A tyrosine on one strand of the terminal repeat-encoded protein lay in the midst of the site, flanked by an acidic loop and by helices bearing aromatic and polar side chains. The binder was an antibody Fv, its heavy and light chains each numbered sequentially. Nothing here was measured: structures and outcomes alike were predictions.

Target sequence: MIKERITNILKRMTFEYFKVTEIDNNLPDMVEAEITNMITKQKHYIYFPYDMLERWYSYQNLKYNLVKEYILNNISEDYYSLKEDVWSNK

Starting design: VH: QVQLVQSGAEVKKPGASVKVSCKASGYFFTFQVFVWVRQAPGQGLEWMGDLYSLYDETFYSENFKGRVTMTRDTSTSTVYMELSSLRSEDTAVYYCARDLEYLGAFSHWGQGTLVTVSS VL: DIQMTQSPSSLSASVGDRVTITCQASQDIYSRLSWYQQKPGKAPKLLIYYAKRLKDGVPSRFSGSGSGQDYTLTISSLQPEDFATYYCLQGRGSPRTFGQGTKLEIK

Modelled complex:
Amino acid sequence: MIKERITNILKRMTFEYFKVTEIDNNLPDMVEAEITNMITKQKHYIYFPYDMLERWYSYQNLKYNLVKEYILNNISEDYYSLKEDVWSNK
Amino acid sequence: QVQLVQSGAEVKKPGASVKVSCKASGYFFTFQVFVWVRQAPGQGLEWMGDLYSLYDETFYSENFKGRVTMTRDTSTSTVYMELSSLRSEDTAVYYCARDLEYLGAFSHWGQGTLVTVSS
Amino acid sequence: DIQMTQSPSSLSASVGDRVTITCQASQDIYSRLSWYQQKPGKAPKLLIYYAKRLKDGVPSRFSGSGSGQDYTLTISSLQPEDFATYYCLQGRGSPRTFGQGTKLEIK
Repeated sequence: MIKERITNILKRMTFEYFKVTEIDNNLPDMVEAEITNMITKQKHYIYFPYDMLERWYSYQNLKYNLVKEYILNNISEDYYSLKEDVWSNK
Repeated sequence: QVQLVQSGAEVKKPGASVKVSCKASGYFFTFQVFVWVRQAPGQGLEWMGDLYSLYDETFYSENFKGRVTMTRDTSTSTVYMELSSLRSEDTAVYYCARDLEYLGAFSHWGQGTLVTVSS
Repeated sequence: DIQMTQSPSSLSASVGDRVTITCQASQDIYSRLSWYQQKPGKAPKLLIYYAKRLKDGVPSRFSGSGSGQDYTLTISSLQPEDFATYYCLQGRGSPRTFGQGTKLEIK
């Protein structure tokens, strides 16, 4: 099932300085992931509509790396700004 | 970091075509859904179409009756909107935008391109 | 096609007021609704996505609510920089459709 597949991928997903802190797979037509900046505690809500996931699946692309890139694209300003700040403070 | 920079203003005669470019910078061009929206003077926003970069798929508003074509050039990270058979009512500011979440959340917008169609 | 009815079309308010703007869809859009602010001569700016989620960097006085067919944008304490035109957008179906806009003016 598409819902189980994305949920299992999100449960295993890791990032520098960020964490998948909640997964809501009970929404009517999508999965929601809460991604928390563990430094600032800012939260990001990333959405996985089932129609998008079905399209990714039909192209054999519903995989860990594609999902990770999708999340990074959606939080990219915070993600790359934070890495610069952390590097600068070392 | 993500920026959408559009080509400059254009003046056209009725019956001509216009091609507006939108150069994207930043990360992950592959996932971007590019959207074209226009706004006639003093009026609201009108959706023209989507281009899904991942699989190069397009969806167009029927209001343009096949006059609109959207394309991409991945080597330059540029998307294009071409509108043919121009009419005076096509005078508008044309925006490209980016929908990162497939939800209609247009997080980034180009600066707009004024297209003026006059005899 | 999903029709979006936005109201009011214009609104006069004072700094510090609480204002609300509504959008009604002709069918359920499953909270795939976003709100935009546009100032003259500028591109629209995303405020709210998925009906209720605040875009990063948008002041917390902006909030969104609703589900199904009925959605609301609220500004809890109006500031001078909030005088603009506001649009909703449904992203559930093709064609994507904007509300007709709400012009928020200083009283």

## Trial 1

There was reason to expect that heavy Phe28→Ser/heavy Leu103→Ile/light Tyr49→Met left binding about unchanged. Heavy Ser28 kept target Asn73 but lost Glu69 and Leu72. Heavy Ile103 traded target Met30 for Pro49, and light Met49 only grazed target Tyr47. The starting design remained the template.

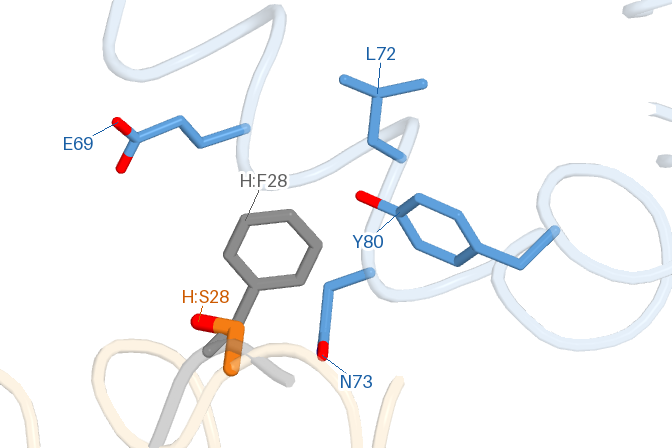
Heavy Phe28→Ser near target Glu69, Leu72 and Asn73, with the old side chain gray, the new one orange and target residues blue. Only one of the repeated predictions is pictured each time, with dashes for its possible hydrogen bonds; the text follows the consensus of the predictions, so the two can differ.

## Trial 2

Heavy Tyr27→Val/Phe28→Leu/Tyr102→Glu was predicted to be unfavorable. Heavy Val27 no longer reached target Ser76 and Tyr80, and heavy Leu28 held only Asn73. Heavy Glu102 formed a salt bridge with target Arg55 but left Tyr70. The new charge pair apparently could not repay the lost aromatic packing.

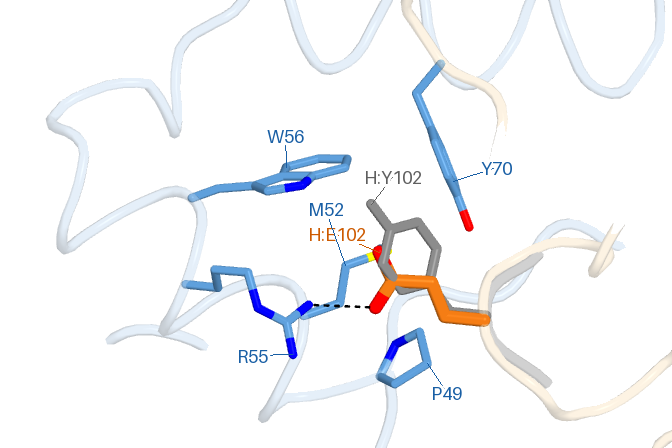
Heavy Tyr102→Glu among target Met52, Arg55 and Tyr70.

## Trial 3

With heavy Tyr27→Glu/heavy Phe31→Lys/light Arg53→Gln applied, predicted binding was greatly reduced. The variant could not be placed reliably, so only the old contacts offered clues. Charges replaced rings that had rested against the target's helices, including heavy Phe31 beside target Leu66 and Tyr70. Glutamine also lacked the charge that had paired light Arg53 with target Glu32.

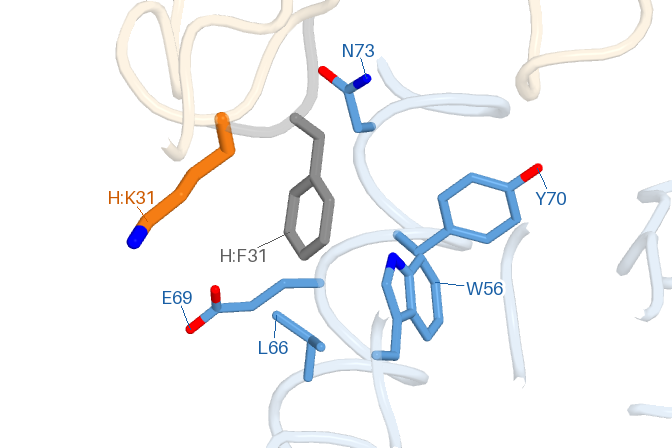
Heavy Phe31→Lys near target Leu66, Glu69 and Tyr70, with the variant laid onto the earlier pose.

## Trial 4

Light Tyr49→Thr/Tyr50→His/Arg53→Lys was expected to weaken binding. Light Thr49 fell away from target Tyr47, and light His50 lost target Leu27. Light Lys53 stayed positive yet made neither the salt bridge to target Glu32 nor the hydrogen bond to Tyr47, suggesting that arginine's reach and shape mattered.

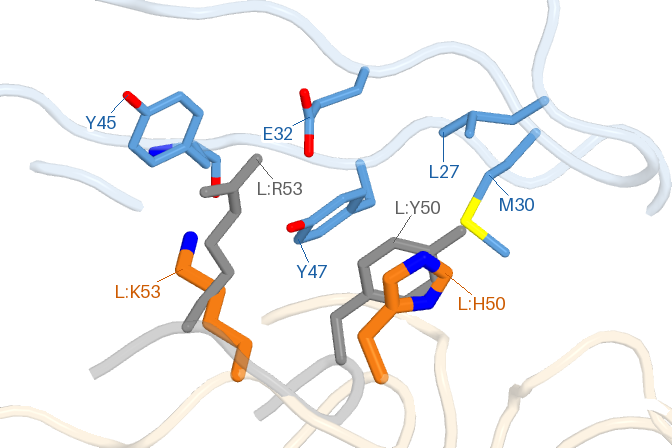
Light Arg53→Lys/Tyr50→His beside target Leu27, Met30, Glu32 and Tyr47.

## Trial 5

Heavy Glu101→Asn/heavy Gly104→Ile/light Tyr30→Trp was favorable in the prediction and became the template. Heavy Glu101 had contacted target Tyr70 and Asn74; the asparagine instead lay against Ile46 and Tyr47, hydrogen-bonding to the latter's backbone. Heavy Ile104 took over target Met30 and Tyr47 from heavy Leu103, while light Trp30 still covered target Pro28 and Asp29. A closer fit of CDR-H3 to the strand plausibly helped, though no mutation was tested alone.

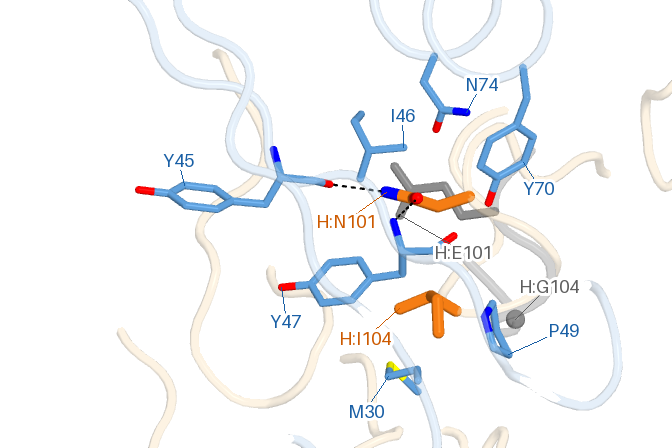
Heavy Glu101→Asn/Gly104→Ile around target Met30, Ile46, Tyr47 and Tyr70.

## Trial 6

With heavy Leu103→Arg/light Arg32→Trp applied, binding was presumably enhanced, and both mutations were carried forward. Heavy Leu103 had been left without a steady partner, whereas the arginine formed a salt bridge with target Asp51. Light Trp32 gave up salt bridges to target Asp29 and Asp51, but hydrogen-bonded to Asp29 and lay against Met30 and Pro49. The pair seemed to divide the work, one supplying charge and the other a broad nonpolar face.

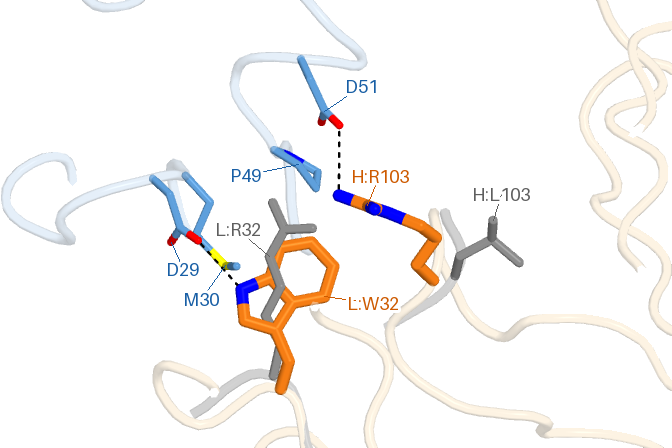
Light Arg32→Trp/heavy Leu103→Arg beside target Asp29, Met30, Pro49 and Asp51.

## Trial 7

There was reason to expect that light Trp30→Ile/Tyr49→Met made binding neither stronger nor weaker. Light Ile30 still met target Pro28 and Asp29, and light Met49 still met target Tyr45 and Tyr47, although light Arg53 lost its hydrogen bond to that last residue. Aliphatic side chains seemed adequate here. The template stayed.

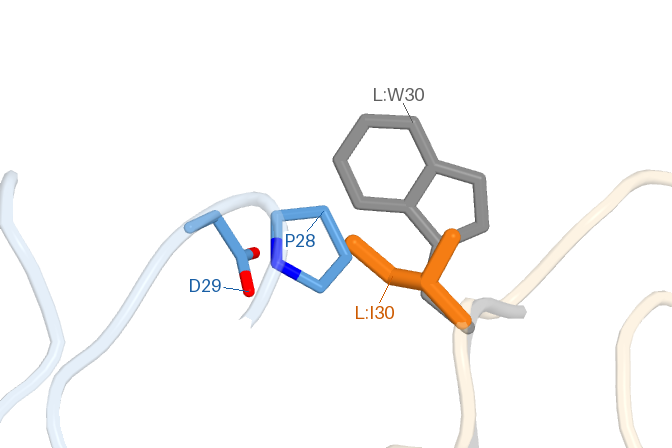
Light Trp30→Ile against target Pro28 and Asp29.

## Trial 8

Heavy Arg103→Lys/light Trp32→Phe was computed to be strongly unfavorable. Heavy Lys103 preserved the salt bridge to target Asp51. Light Phe32, smaller and lacking the indole NH, lost target Asp29 and Pro49 and kept only Met30, while light Trp30 slipped off target Pro28. This pointed to the missing tryptophan, without clearing the lysine.

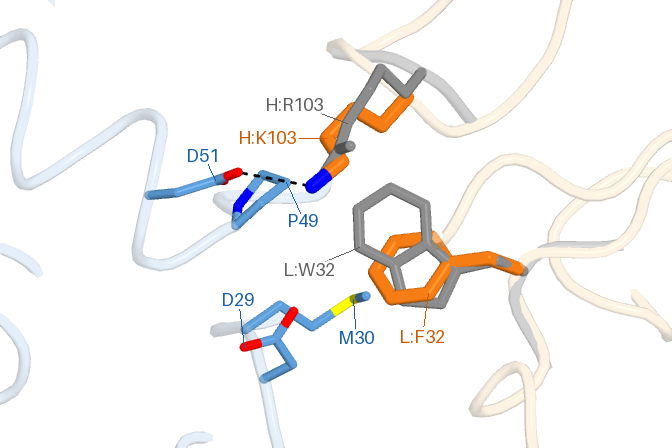
Light Trp32→Phe/heavy Arg103→Lys near target Asp29, Met30, Pro49 and Asp51.

## Trial 9

With heavy Phe28→Lys/Thr30→Ile/Ser53→Gly applied, binding was presumably maintained. Heavy Phe28 had only brushed target Leu72 and Asn73, and the lysine found a salt bridge with Glu69. Such exposed ion pairs often yield little, since water competes for both partners. The other mutated positions stayed clear of the target, and nothing was carried forward.

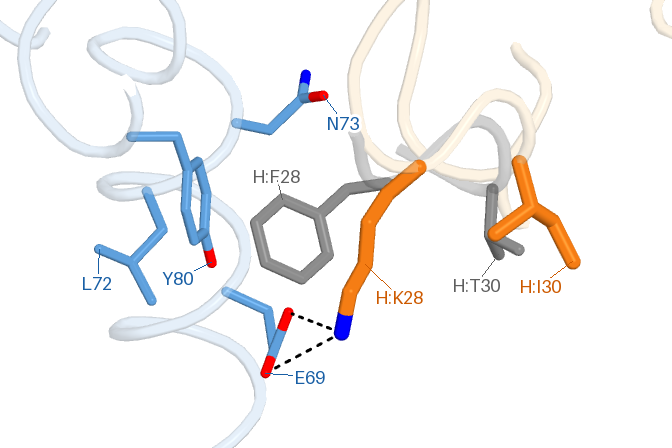
Heavy Phe28→Lys/Thr30→Ile near target Glu69, Leu72 and Asn73.

## Trial 10

Heavy Tyr102→Ile/light Tyr49→Leu/light Arg53→Tyr was expected to make binding much weaker. No dependable binding geometry emerged. The template had set heavy Tyr102 against target Pro49 and Met52, and light Arg53 against target Glu32, Tyr45 and Tyr47. Since light position 49 had tolerated methionine, the other mutations were the likelier causes.

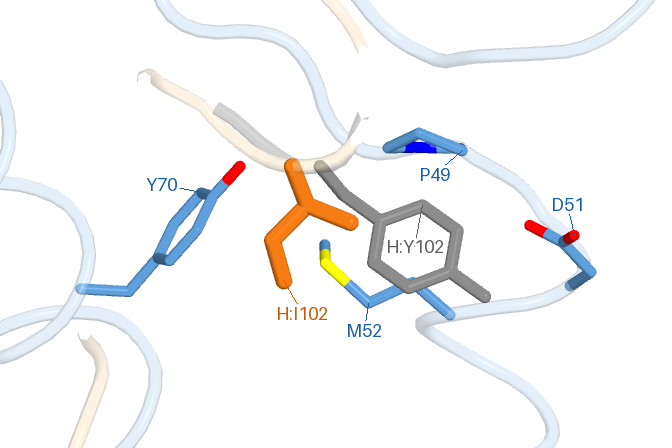
Heavy Tyr102→Ile near target Pro49, Asp51 and Met52.

## Trial 11

Heavy Gln32→Asp/Thr58→Ile/Phe106→Ile proved favorable in the model and gave a new template. Heavy Gln32 had hardly reached target Asn73, whereas the aspartate hydrogen-bonded to it, a natural pairing of carboxylate and amide. Neither isoleucine held the target, so any contribution was probably indirect. Elsewhere, heavy Leu54 met target Tyr59, light Tyr49 bonded to the backbone of target Tyr45, and heavy Tyr55 lost its bond to target Asn61.

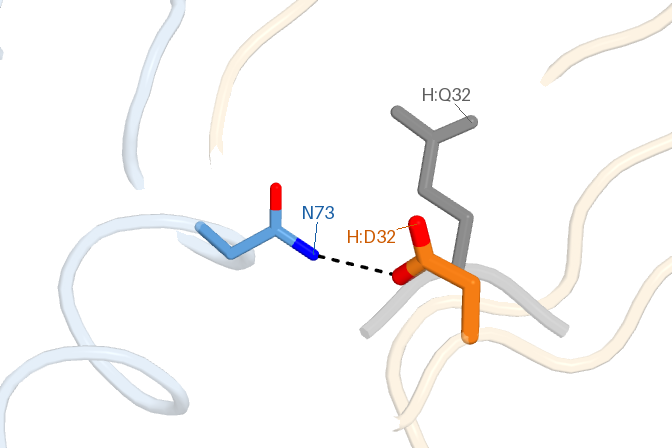
Heavy Gln32→Asp beside target Asn73.

## Trial 12

With heavy Tyr27→Ile/Phe31→Asn/Leu100→Tyr applied, predicted binding was roughly maintained, and the template stood. Heavy Ile27 leaned against target Asn73. Heavy Asn31 lost target Trp56 but kept Leu66 and hydrogen-bonded to Glu69, while heavy Tyr100 bonded to the backbone of target Asn74. These gains may have offset losses elsewhere, including the salt bridge from heavy Arg103 to target Asp51.

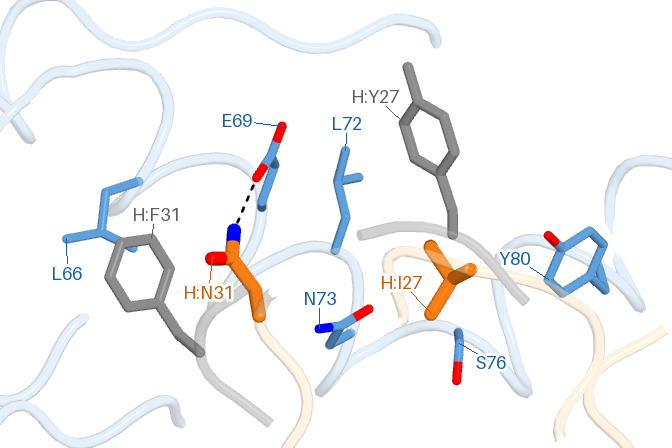
Heavy Phe31→Asn/Tyr27→Ile near target Leu66, Glu69 and Asn73, with the old binder laid onto the new pose.

## Trial 13

There was reason to expect that heavy Tyr102→Glu/heavy Arg103→His/light Arg53→Ile made binding far weaker. The modelled complex was too uncertain to read. In the template, heavy Tyr102 and Arg103 had both engaged target Asp51; an acid and a mostly neutral histidine would suit that carboxylate poorly. Light Ile53 likewise offered no charge to target Glu32.

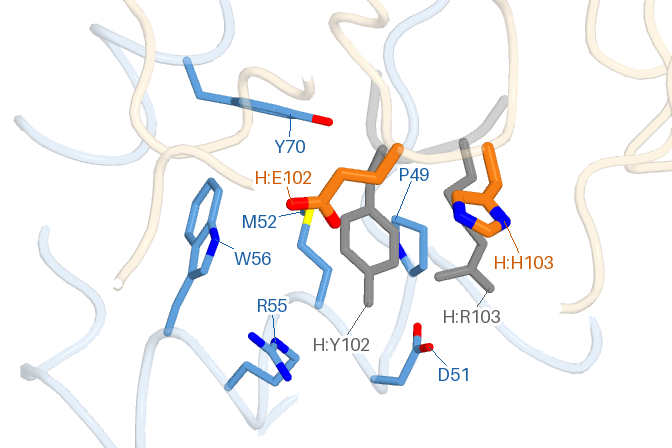
Heavy Tyr102→Glu/Arg103→His near target Pro49, Asp51 and Met52, with the variant laid onto the earlier pose.

## Trial 14

Heavy Tyr27→Phe/Tyr55→Asp/Leu100→Ala had essentially no predicted effect and was not kept. Heavy Phe27 settled against target Tyr80, and heavy Asp55 exchanged packing with target Tyr59 for a salt bridge to Arg55. Heavy Ala100 lost the leucine's side-chain contacts but retained the hydrogen bond to target Asn74, which came from its own backbone.

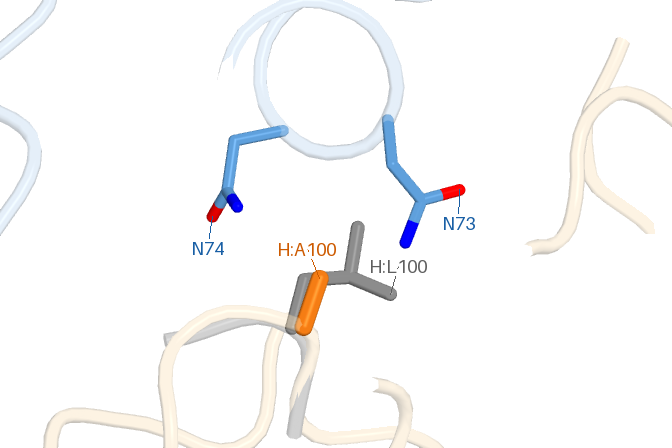
Heavy Leu100→Ala beside target Asn73 and Asn74.

## Trial 15

With heavy Phe28→Lys/Thr30→Ile applied to this later template, binding was again presumably maintained. This time heavy Lys28 missed target Glu69 and only skimmed Asn73. Heavy Ile30 reached target Tyr59, and heavy Phe29 met target Trp56, Leu66 and Tyr70. CDR-H1 seemed able to fit the helices in several comparable ways, and the template was retained.

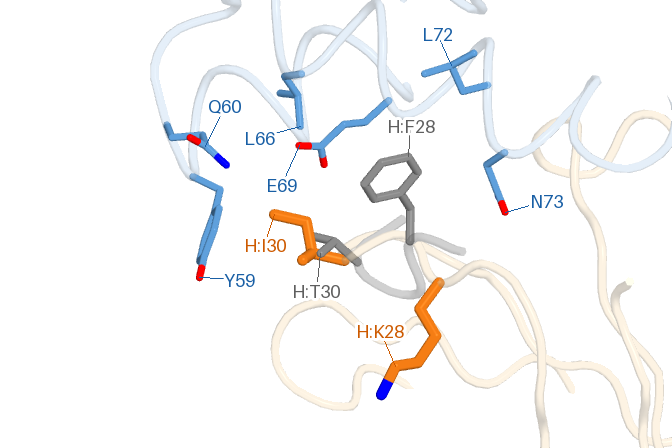
Heavy Phe28→Lys/Thr30→Ile near target Tyr59, Glu69 and Asn73.

## Trial 16

Heavy Phe28→Thr/light Trp32→Arg was expected to weaken binding. Heavy Thr28 lost target Glu69 and nearly lost Asn73. Light Arg32 regained salt bridges to target Asp29 and Asp51 and kept Met30 and Pro49, but light Tyr49 and Asp56 lost hydrogen bonds to the target's strand. Because heavy position 28 had tolerated other substitutions, the tryptophan's removal was the likelier cause, though its local contacts did not explain why.

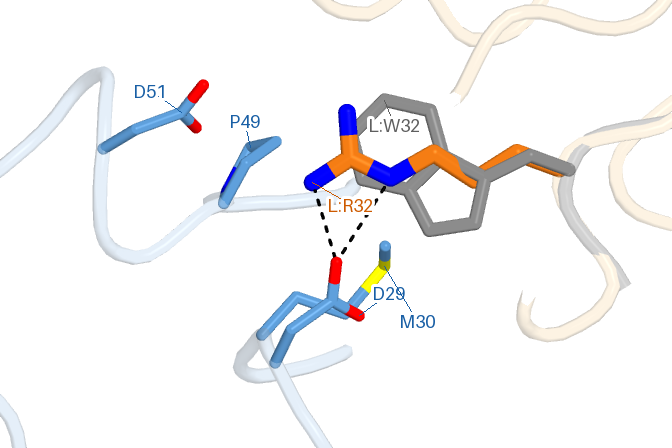
Light Trp32→Arg beside target Asp29, Met30, Pro49 and Asp51.

## What the predictions favored

The best design came from trial 11 and carried the mutations of trials 5, 6 and 11. It was predicted to bind far better than the starting design, with a confidently modelled interface.

Final design: VH: QVQLVQSGAEVKKPGASVKVSCKASGYFFTFDVFVWVRQAPGQGLEWMGDLYSLYDEIFYSENFKGRVTMTRDTSTSTVYMELSSLRSEDTAVYYCARDLNYRIAISHWGQGTLVTVSS VL: DIQMTQSPSSLSASVGDRVTITCQASQDIWSWLSWYQQKPGKAPKLLIYYAKRLKDGVPSRFSGSGSGQDYTLTISSLQPEDFATYYCLQGRGSPRTFGQGTKLEIK

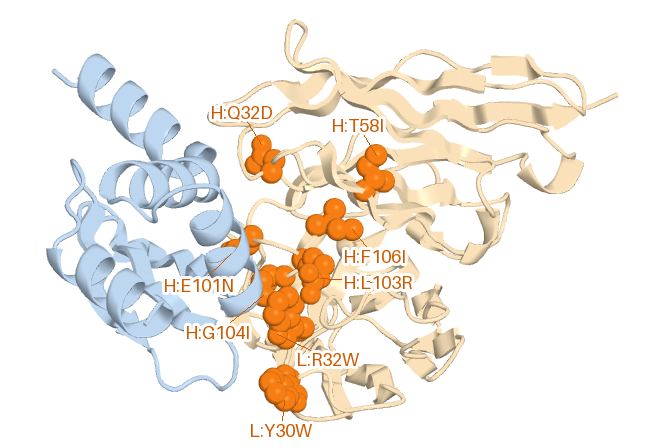
The whole final complex, with the target pale blue, the binder pale orange and side chains that differ from the start as orange spheres.

The predictions favored nonpolar cover for target Met30, Tyr47 and Pro49, bordered by partners for the nearby acids. That meant tryptophan at light 32, also bonding to target Asp29; arginine at light 53, facing target Glu32; and tyrosine at light 50. In heavy CDR-H3, they favored Asn101 and Ile104 along the target's strand, Tyr102 against target Pro49 and Met52, and Arg103 toward target Asp51. Heavy Asp32 supplied an acceptor for target Asn73. These preferences were all inferred from combined mutations.

Heavy positions 27, 28, 55 and 100 and light positions 30 and 49 allowed some variety. The changes to avoid were replacing light Arg53, light Trp32 or heavy Tyr102, since every variant that did so had weaker predicted binding, even when it gained a salt bridge.